The binder covered a patch of a response regulator receiver protein from Cyanophyceae, formed by one face of a helix, a neighbouring loop and the start of the helix after that loop. Nonpolar side chains filled the middle of this surface, and acidic ones lined its rim. The binder was a helical miniprotein of 67 residues. All structures and binding outcomes described here were computed, not measured.

Target sequence: MTTRRILVVDDEEFIQEIVQSCFEDIAGWDVITASSGKEGLVKAMKEQPDAIVLDMMMPEMDGMTFLRYLKADPNIQSIPVVLITAKVDFTEPMRLLSLGVAGAIAKPFDPILLVDQVCNYLGW

Starting binder sequence: SPTPEQIDLNARVAKLLRRFIRIADKHGEPEAGLGMMRSMVNTLGYVSPEVLRLYERQRRVVEAARQ

In silico complex, binder last:
């Protein structure tokens, strides 16, 4: 398995730290964190992660706006996105296709299953 | 008897549980942390004594805080 670099974008520091811990301790991935959509876009450009795990519910820049900016920028538009969200309607397959994301994980999540779910969505 | 893979996973889970306890304490979220720990224990096919002890210790901490 190749070591992966993941950008986690979530404004809730508690959830951000939990998700980072899962990816580091279970998968051994290199994790970059961002606490806002704006910070996330900057770090996506600078760090060129292998994937982004994105919370849809952020103040100032929500996940929809983040996705719009990401897809408009040729330097980062190809980075796959997996959503992590409490909004159940964002987990529906047709909604995922319309958003152009690789998949979605519901909150609350199982920390052991989180890594497997991300890998399954991304083909890793 | 647990497989080498189950032993390895339990060792990583034990490390993660210790980290979750610290994160939950830092943010004052003992209930949310316990819920995630319970989910992990329920998902494991084999649960090592160390993982079980960490989970039970945190459960008792949360119960005491409710008093």
């Amino acid at each position: 398995m190749t070591t992966r670099r993941i950008l986690v974008v979530d404004d809730e520091e508690f959830i951000q730290e939990i998700v980072q811990s899962c990816f580091e301790d279970i998968a051994g991935w290199d994790v970059i964190t961002a606490s806002s959509g704006k910070e996330g876009l900057v770090k996506a450009m600078k760090e060129q992660p292998d994937a982004i795990v994105l919370d849809m519910m952020m103040p100032e820049m929500d996940g929809m706006t983040f996705l719009r900016y990401l897809k408009a920028d040729p330097n980062i538009q190809s980075i796959p996105v997996v959503l992590i969200t409490a909004k159940v309607d964002f987990t529906e397959p047709m909604r995922l296709l319309s958003l152009g994301v690789a998949g979605a994980i519901a909150k609350p999540f199982d920390p052991i299953l989180l890594v497997d779910q991300v890998c399954n969505y991304l083909g890793w | 008897s647990p497989t080498p893979e189950q032993i390895d996973l339990n060792a990583r889970v034990a490390k993660l549980l210790r980290r979750f306890i610290r994160i939950a304490d830092k943010h004052g979220e003992p209930e949310a942390g316990l819920g995630m720990m319970r989910s992990m224990v329920n998902t494991l096919g084999y649960v090592s004594p160390e993982v079980l002890r960490l989970y039970e210790r945190q459960r008792r901490v949360v119960e005491a805080a409710r008093q």

The binder's first helix lay along the target helix that runs from Glu13 to Ile26. Its second helix reached from the target's Phe14 across to Asp110, Pro111, Ile112 and Leu113. Each variant added one mutation to the best design so far and was compared with that design.

The mutation M40Y, in the binder's second helix, was predicted to impair binding severely. Methionine had rested against the target's Pro111 and Ile112. Tyrosine kept both, reached the target's Ile26 and hydrogen-bonded to the backbone of Pro111. However, the binder's Val13, Leu16 and Phe20 lost their respective contacts with the target's Ile112, Cys22 and Pro111. The large ring probably made room for itself at the expense of the first helix, and Met40 stayed.

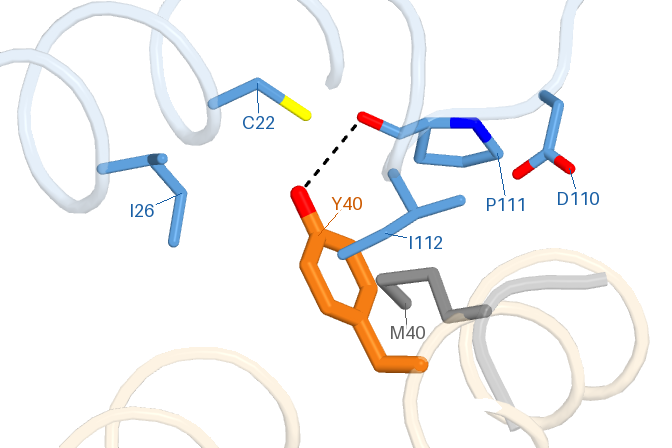
The M40Y site, with the old side chain in gray, the new one in orange and target residues, including Ile26, Pro111 and Ile112, in blue. Each close-up shows one of several predicted models, with close polar atoms joined by dashes; the discussion ignores those that don't recur across predictions.

One turn earlier in the same helix, M36Y was predicted to improve binding. Where methionine had touched the target's Ile18 and Pro111, tyrosine met Phe14, Ile15, Pro108, Phe109 and Pro111. Elsewhere, the binder's Lys26 settled against the target's Glu17, while its Ser39 lost a hydrogen bond to the target's Asp110. The ring seemed to fill the nonpolar space between the target's helix and loop better than the slender methionine had. This variant became the best design so far.

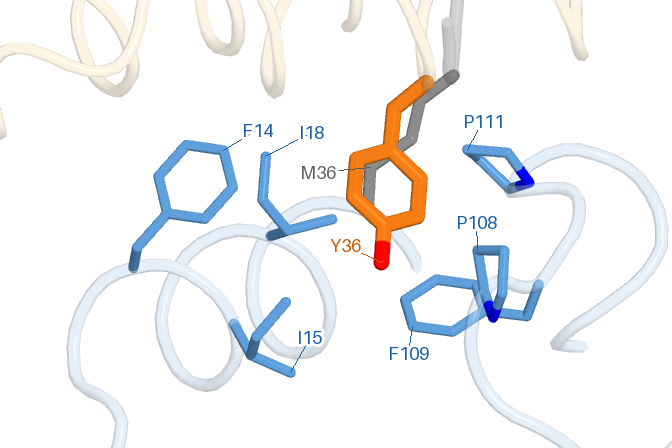
M36Y among the target's Phe14, Ile15, Ile18, Pro108, Phe109 and Pro111.

H27K, at the end of the first helix, was predicted to impair binding greatly. Histidine had lain against the target's Glu13, Phe14 and Glu17, with a hydrogen bond to Glu17. Lysine formed salt bridges with both glutamates, but the binder's Phe20, Ile23 and Lys26 each lost a packing contact. Pairing opposite charges often gains little near solvent, and a flexible chain may have supported this end of the helix less well than a ring.

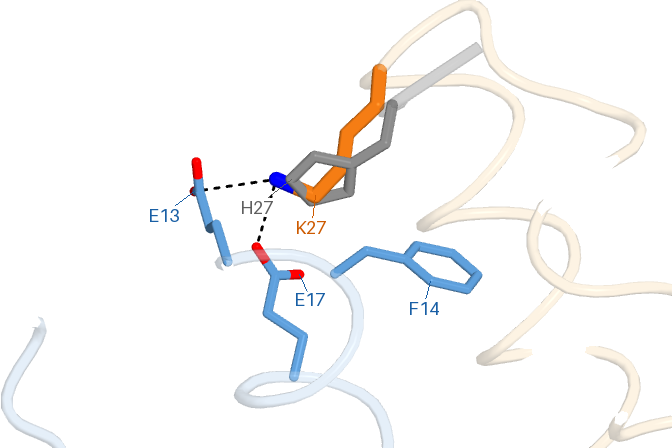
H27K beside the target's Glu13, Phe14 and Glu17.

The first-helix variant I23T was predicted to impair binding. Threonine touched the same target residues as isoleucine, namely Phe14, Glu17 and Ile18, so the contacts alone did not explain the result. A plausible reading was that the smaller side chain filled the space less completely and brought a hydroxyl into largely nonpolar surroundings.

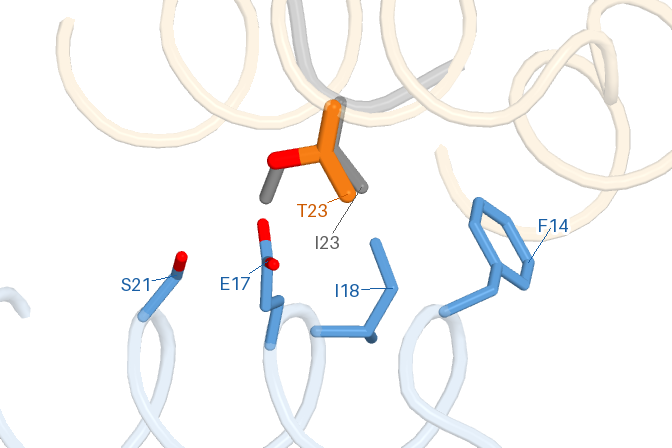
I23T with the target's Phe14, Glu17, Ile18 and Ser21.

Placing leucine at the end of the first helix, H27L, was predicted to impair binding by a wide margin. Leucine still touched the target's Glu13 and Phe14, but it lost both the packing and the hydrogen bond with Glu17. The binder's Lys26 also stopped resting on that glutamate, and its Phe20 parted from the target's Cys22. Nonpolar bulk alone was apparently a poor match for a site that was partly aromatic and partly acidic.

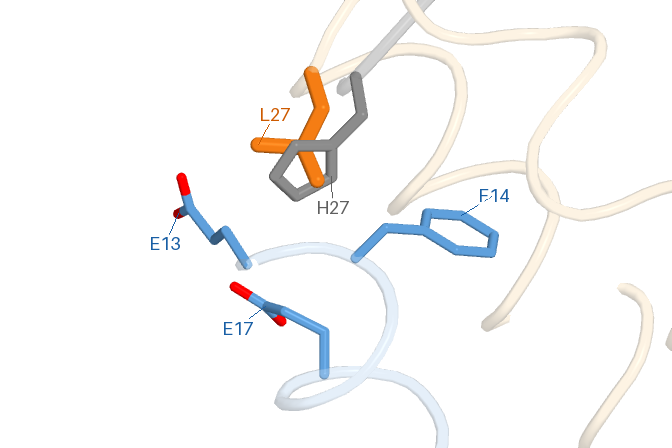
H27L next to target residues Glu13, Phe14 and Glu17.

In the second helix, M40A was predicted to improve binding. Despite its size, alanine retained methionine's contacts with the target's Pro111 and Ile112, and the binder's Tyr36 now reached the target's Ile18 too. Together with the tyrosine result at position 40, this suggested that space was tight and that a small residue let its neighbours settle. Ala40 joined Tyr36 in the best design so far.

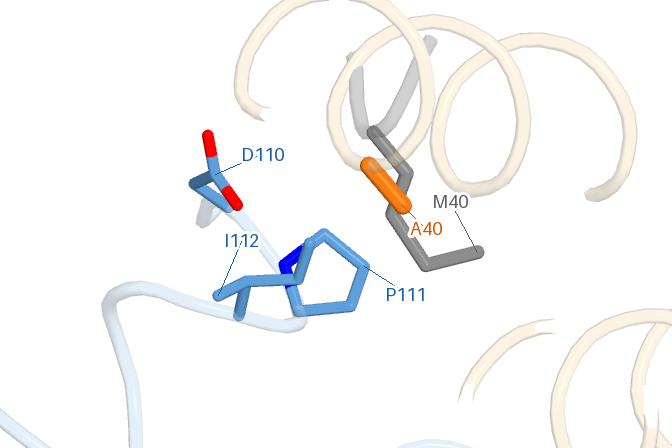
M40A opposite the target's Asp110, Pro111 and Ile112.

Y36F, which removed the tyrosine's hydroxyl, was predicted to leave binding essentially unchanged. Phenylalanine gave up the target's Pro108 but kept Phe14, Ile15, Ile18, Phe109 and Pro111. The value of this position therefore appeared to lie in nonpolar packing, with little owed to the hydroxyl. Tyr36 was retained.

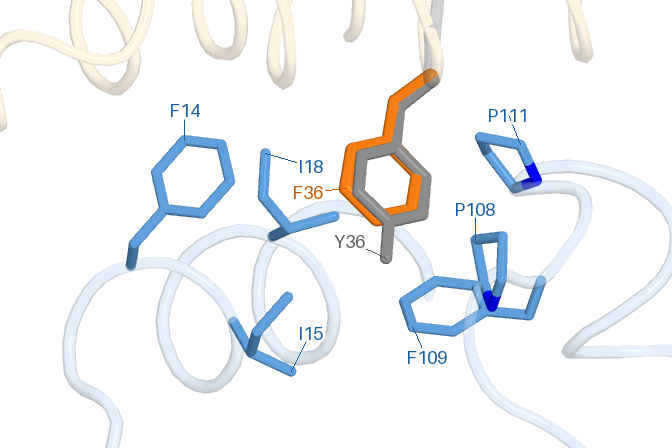
Y36F shown with the target's Phe14, Ile15, Ile18, Pro108, Phe109 and Pro111.

In the loop between the binder's first two helices, E29Q made no appreciable difference to predicted binding. Glutamate and glutamine both leaned on the target's Phe14. They have nearly the same shape, so the contact probably depended on the body of the side chain more than on its charge. Glu29 stayed.

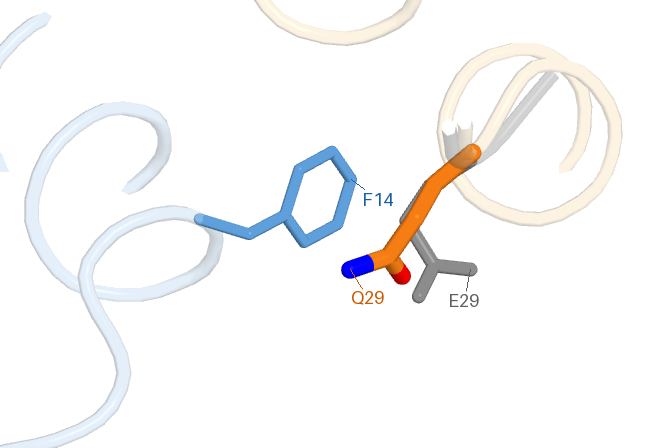
E29Q near the target's Phe14.

L16K, in the first helix, was predicted to impair binding sharply. Leucine had nestled among the target's Ser21, Cys22, Asp25 and Ile26. Lysine traded that packing for a salt bridge with Asp25 and a contact with the target's Ile112. The binder's Arg12 also lost its hydrogen bond to the target backbone, and its Val13 and Lys15 each lost a contact. Burying a charge is costly, and the lysine probably turned away from the leucine's seat, unsettling its neighbours.

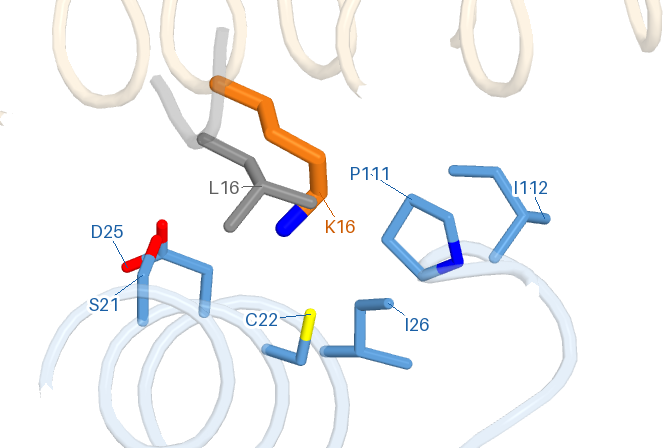
L16K amid the target's Ser21, Cys22, Asp25, Ile26 and Ile112.

With H27Y, predicted binding remained about the same. Like histidine, tyrosine lay against the target's Glu13 and Phe14 and hydrogen-bonded to Glu17, with which it also made a packing contact. Both residues combine a flat ring with a polar group, which neither lysine nor leucine does, and that combination seemed to be what the site required. The best design so far kept His27.

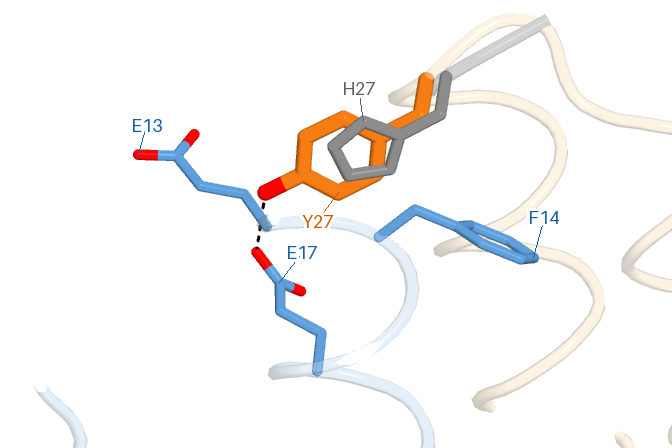
H27Y alongside the target's Glu13, Phe14 and Glu17.

Exchanging one positive residue for another in the first helix, K15R, was predicted to have little effect on binding. Lysine had rested on the target's Asp25 and formed a salt bridge with it, whereas arginine only grazed it. This pairing at the rim presumably contributed little, and the mutation was not carried forward.

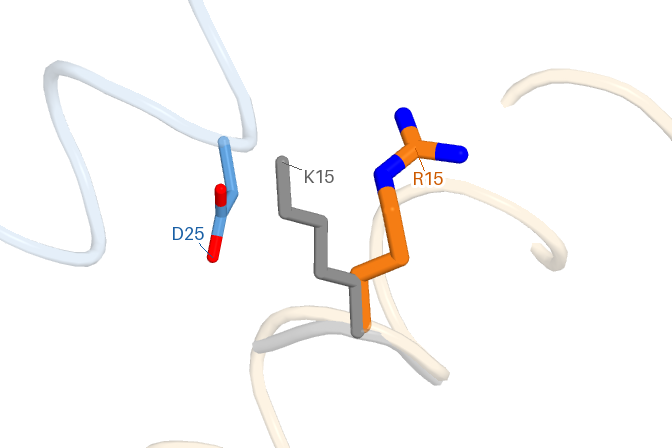
K15R and the target's Asp25.

A turn further along, R19H was also predicted to be roughly neutral for binding. Arginine had touched and hydrogen-bonded to the target's Ser21 and formed salt bridges with Glu24 and Asp25. Histidine replaced all of this with a hydrogen bond to Asp25. Water competes for exposed polar groups, which may explain why such an elaborate network could be exchanged so cheaply. Arg19 remained in place.

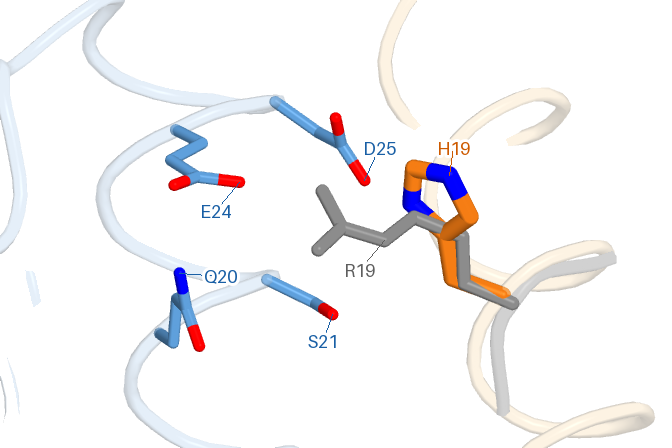
R19H with target residues Gln20, Ser21, Glu24 and Asp25.

The loop mutation E29P was predicted to impair binding. Unlike glutamate or glutamine, proline made no lasting contact with Phe14 or any other target residue. Its side chain curls back onto the backbone, so it probably lacked the reach to cover the target's ring, and it may also have restricted the shape of the loop.

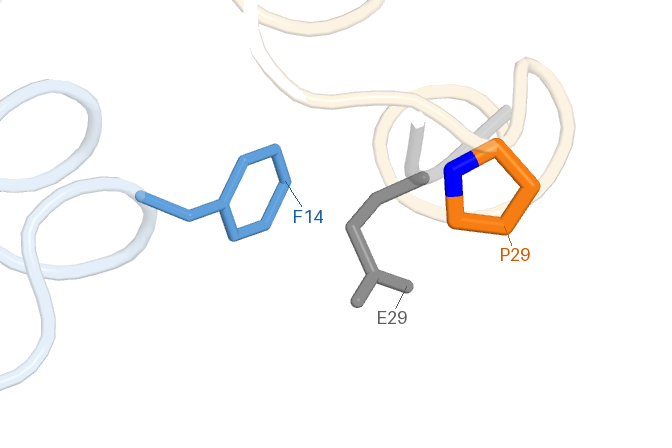
E29P shown with Phe14 of the target.

Trimming the second-helix tyrosine to alanine, Y36A, was predicted to impair binding markedly. Of the broad nonpolar patch that tyrosine had covered, alanine reached only the target's Pro111. The binder's His27 lost its hydrogen bond to the target's Glu17, and its Glu29 and Leu44 came away from the target's Phe14 and Ile112, respectively. A new salt bridge from the binder's Lys26 to the target's Glu13 did not compensate. An unfilled space here seemed to loosen the interface at both ends.

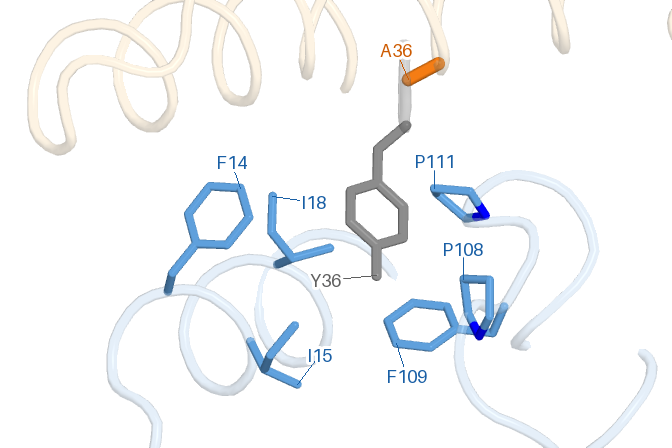
Y36A facing the target's Phe14, Ile15, Ile18, Pro108, Phe109 and Pro111.

Back in the first helix, I23F was predicted to impair binding strongly. Phenylalanine kept the target's Phe14 and Glu17 but exchanged Ile18 for Glu13. Although the binder's Arg19 gained a salt bridge, its Leu16 lost the target's Asp25 and Ile26, and its Phe20 lost the target's Cys22. The ring was probably too bulky and displaced the helix. With threonine also disfavored, the position appeared to need both moderate size and nonpolar character.

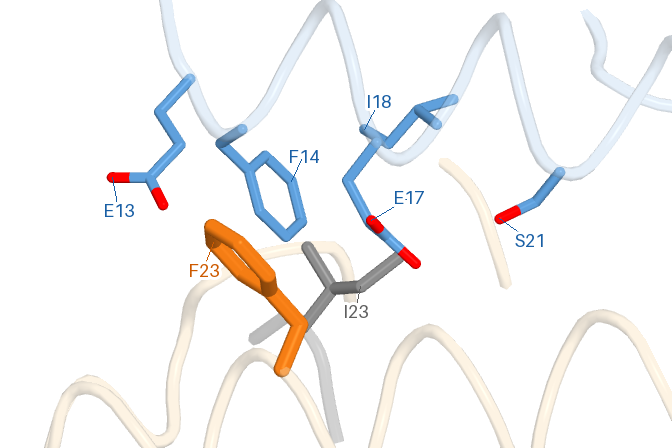
I23F beside the target's Glu13, Phe14, Glu17, Ile18 and Ser21.

A32Y, early in the second helix, was predicted to impair binding. Both alanine and tyrosine touched the target's Phe14, and the binder's Lys26 gained a salt bridge with the target's Glu13, so the contacts offered no clear cause. Crowding was one possibility, because several binder side chains already surrounded Phe14.

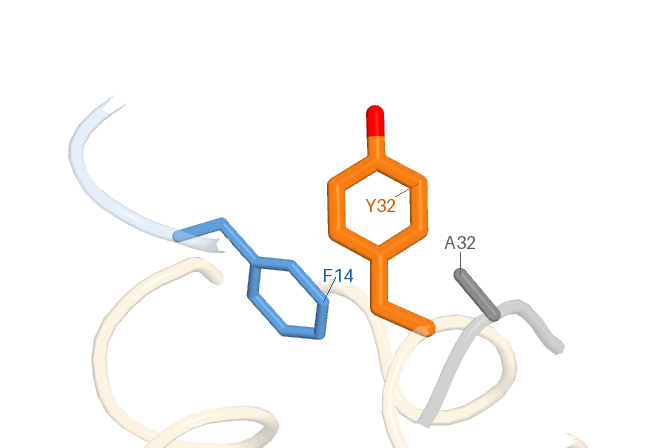
A32Y next to the target's Phe14.

For Y36L, the prediction was little change in binding. Leucine held on to the target's Phe14, Ile18 and Pro111 while giving up Ile15, Pro108 and Phe109, so an aromatic ring appeared unnecessary. Tyrosine, phenylalanine and leucine all reached Phe14, whereas methionine and alanine did not, suggesting that what mattered was spanning the gap from Phe14 to Pro111. Tyr36 was kept.

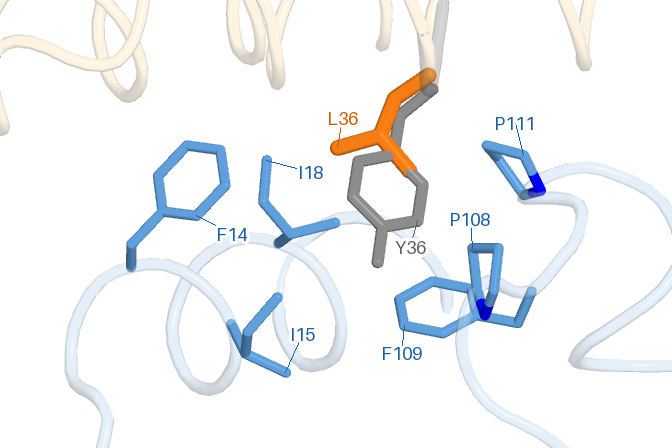
Y36L among target residues Phe14, Ile15, Ile18, Pro108, Phe109 and Pro111.

The best design overall carried M36Y and M40A. Together, these mutations were predicted to improve binding greatly over the starting design, and the interface was modelled with confidence.

Final binder sequence: SPTPEQIDLNARVAKLLRRFIRIADKHGEPEAGLGYMRSAVNTLGYVSPEVLRLYERQRRVVEAARQ

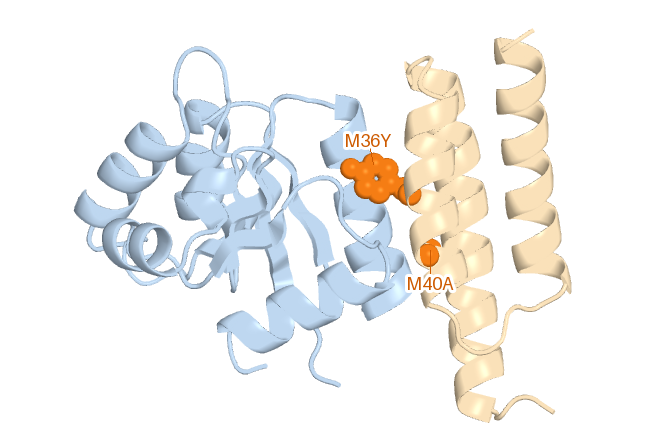
The whole final complex, with the target in pale blue, the binder in pale orange and the side chains changed by M36Y and M40A as orange spheres.

Against this target, the predictions favored a closely fitted nonpolar core. On the binder's second helix, that meant tyrosine, phenylalanine or leucine at position 36 to bridge the target's Phe14 and Pro111, and a small residue such as alanine at position 40. On the first helix, it meant leucine at 16, isoleucine at 23 and, at 27, a ring able to hydrogen-bond to the target's Glu17. Around the target's Phe14, alanine was preferred to tyrosine at binder position 32, and either glutamate or glutamine served at 29. Binder positions 15 and 19, facing the acidic rim, tolerated the substitutions tried.

The predictions disfavored large rings at binder positions 23, 32 and 40, threonine at 23, alanine at 36, proline at 29, lysine at 16, and lysine or leucine at 27. They also weighed against gaining a salt bridge or hydrogen bond at the cost of the surrounding nonpolar packing.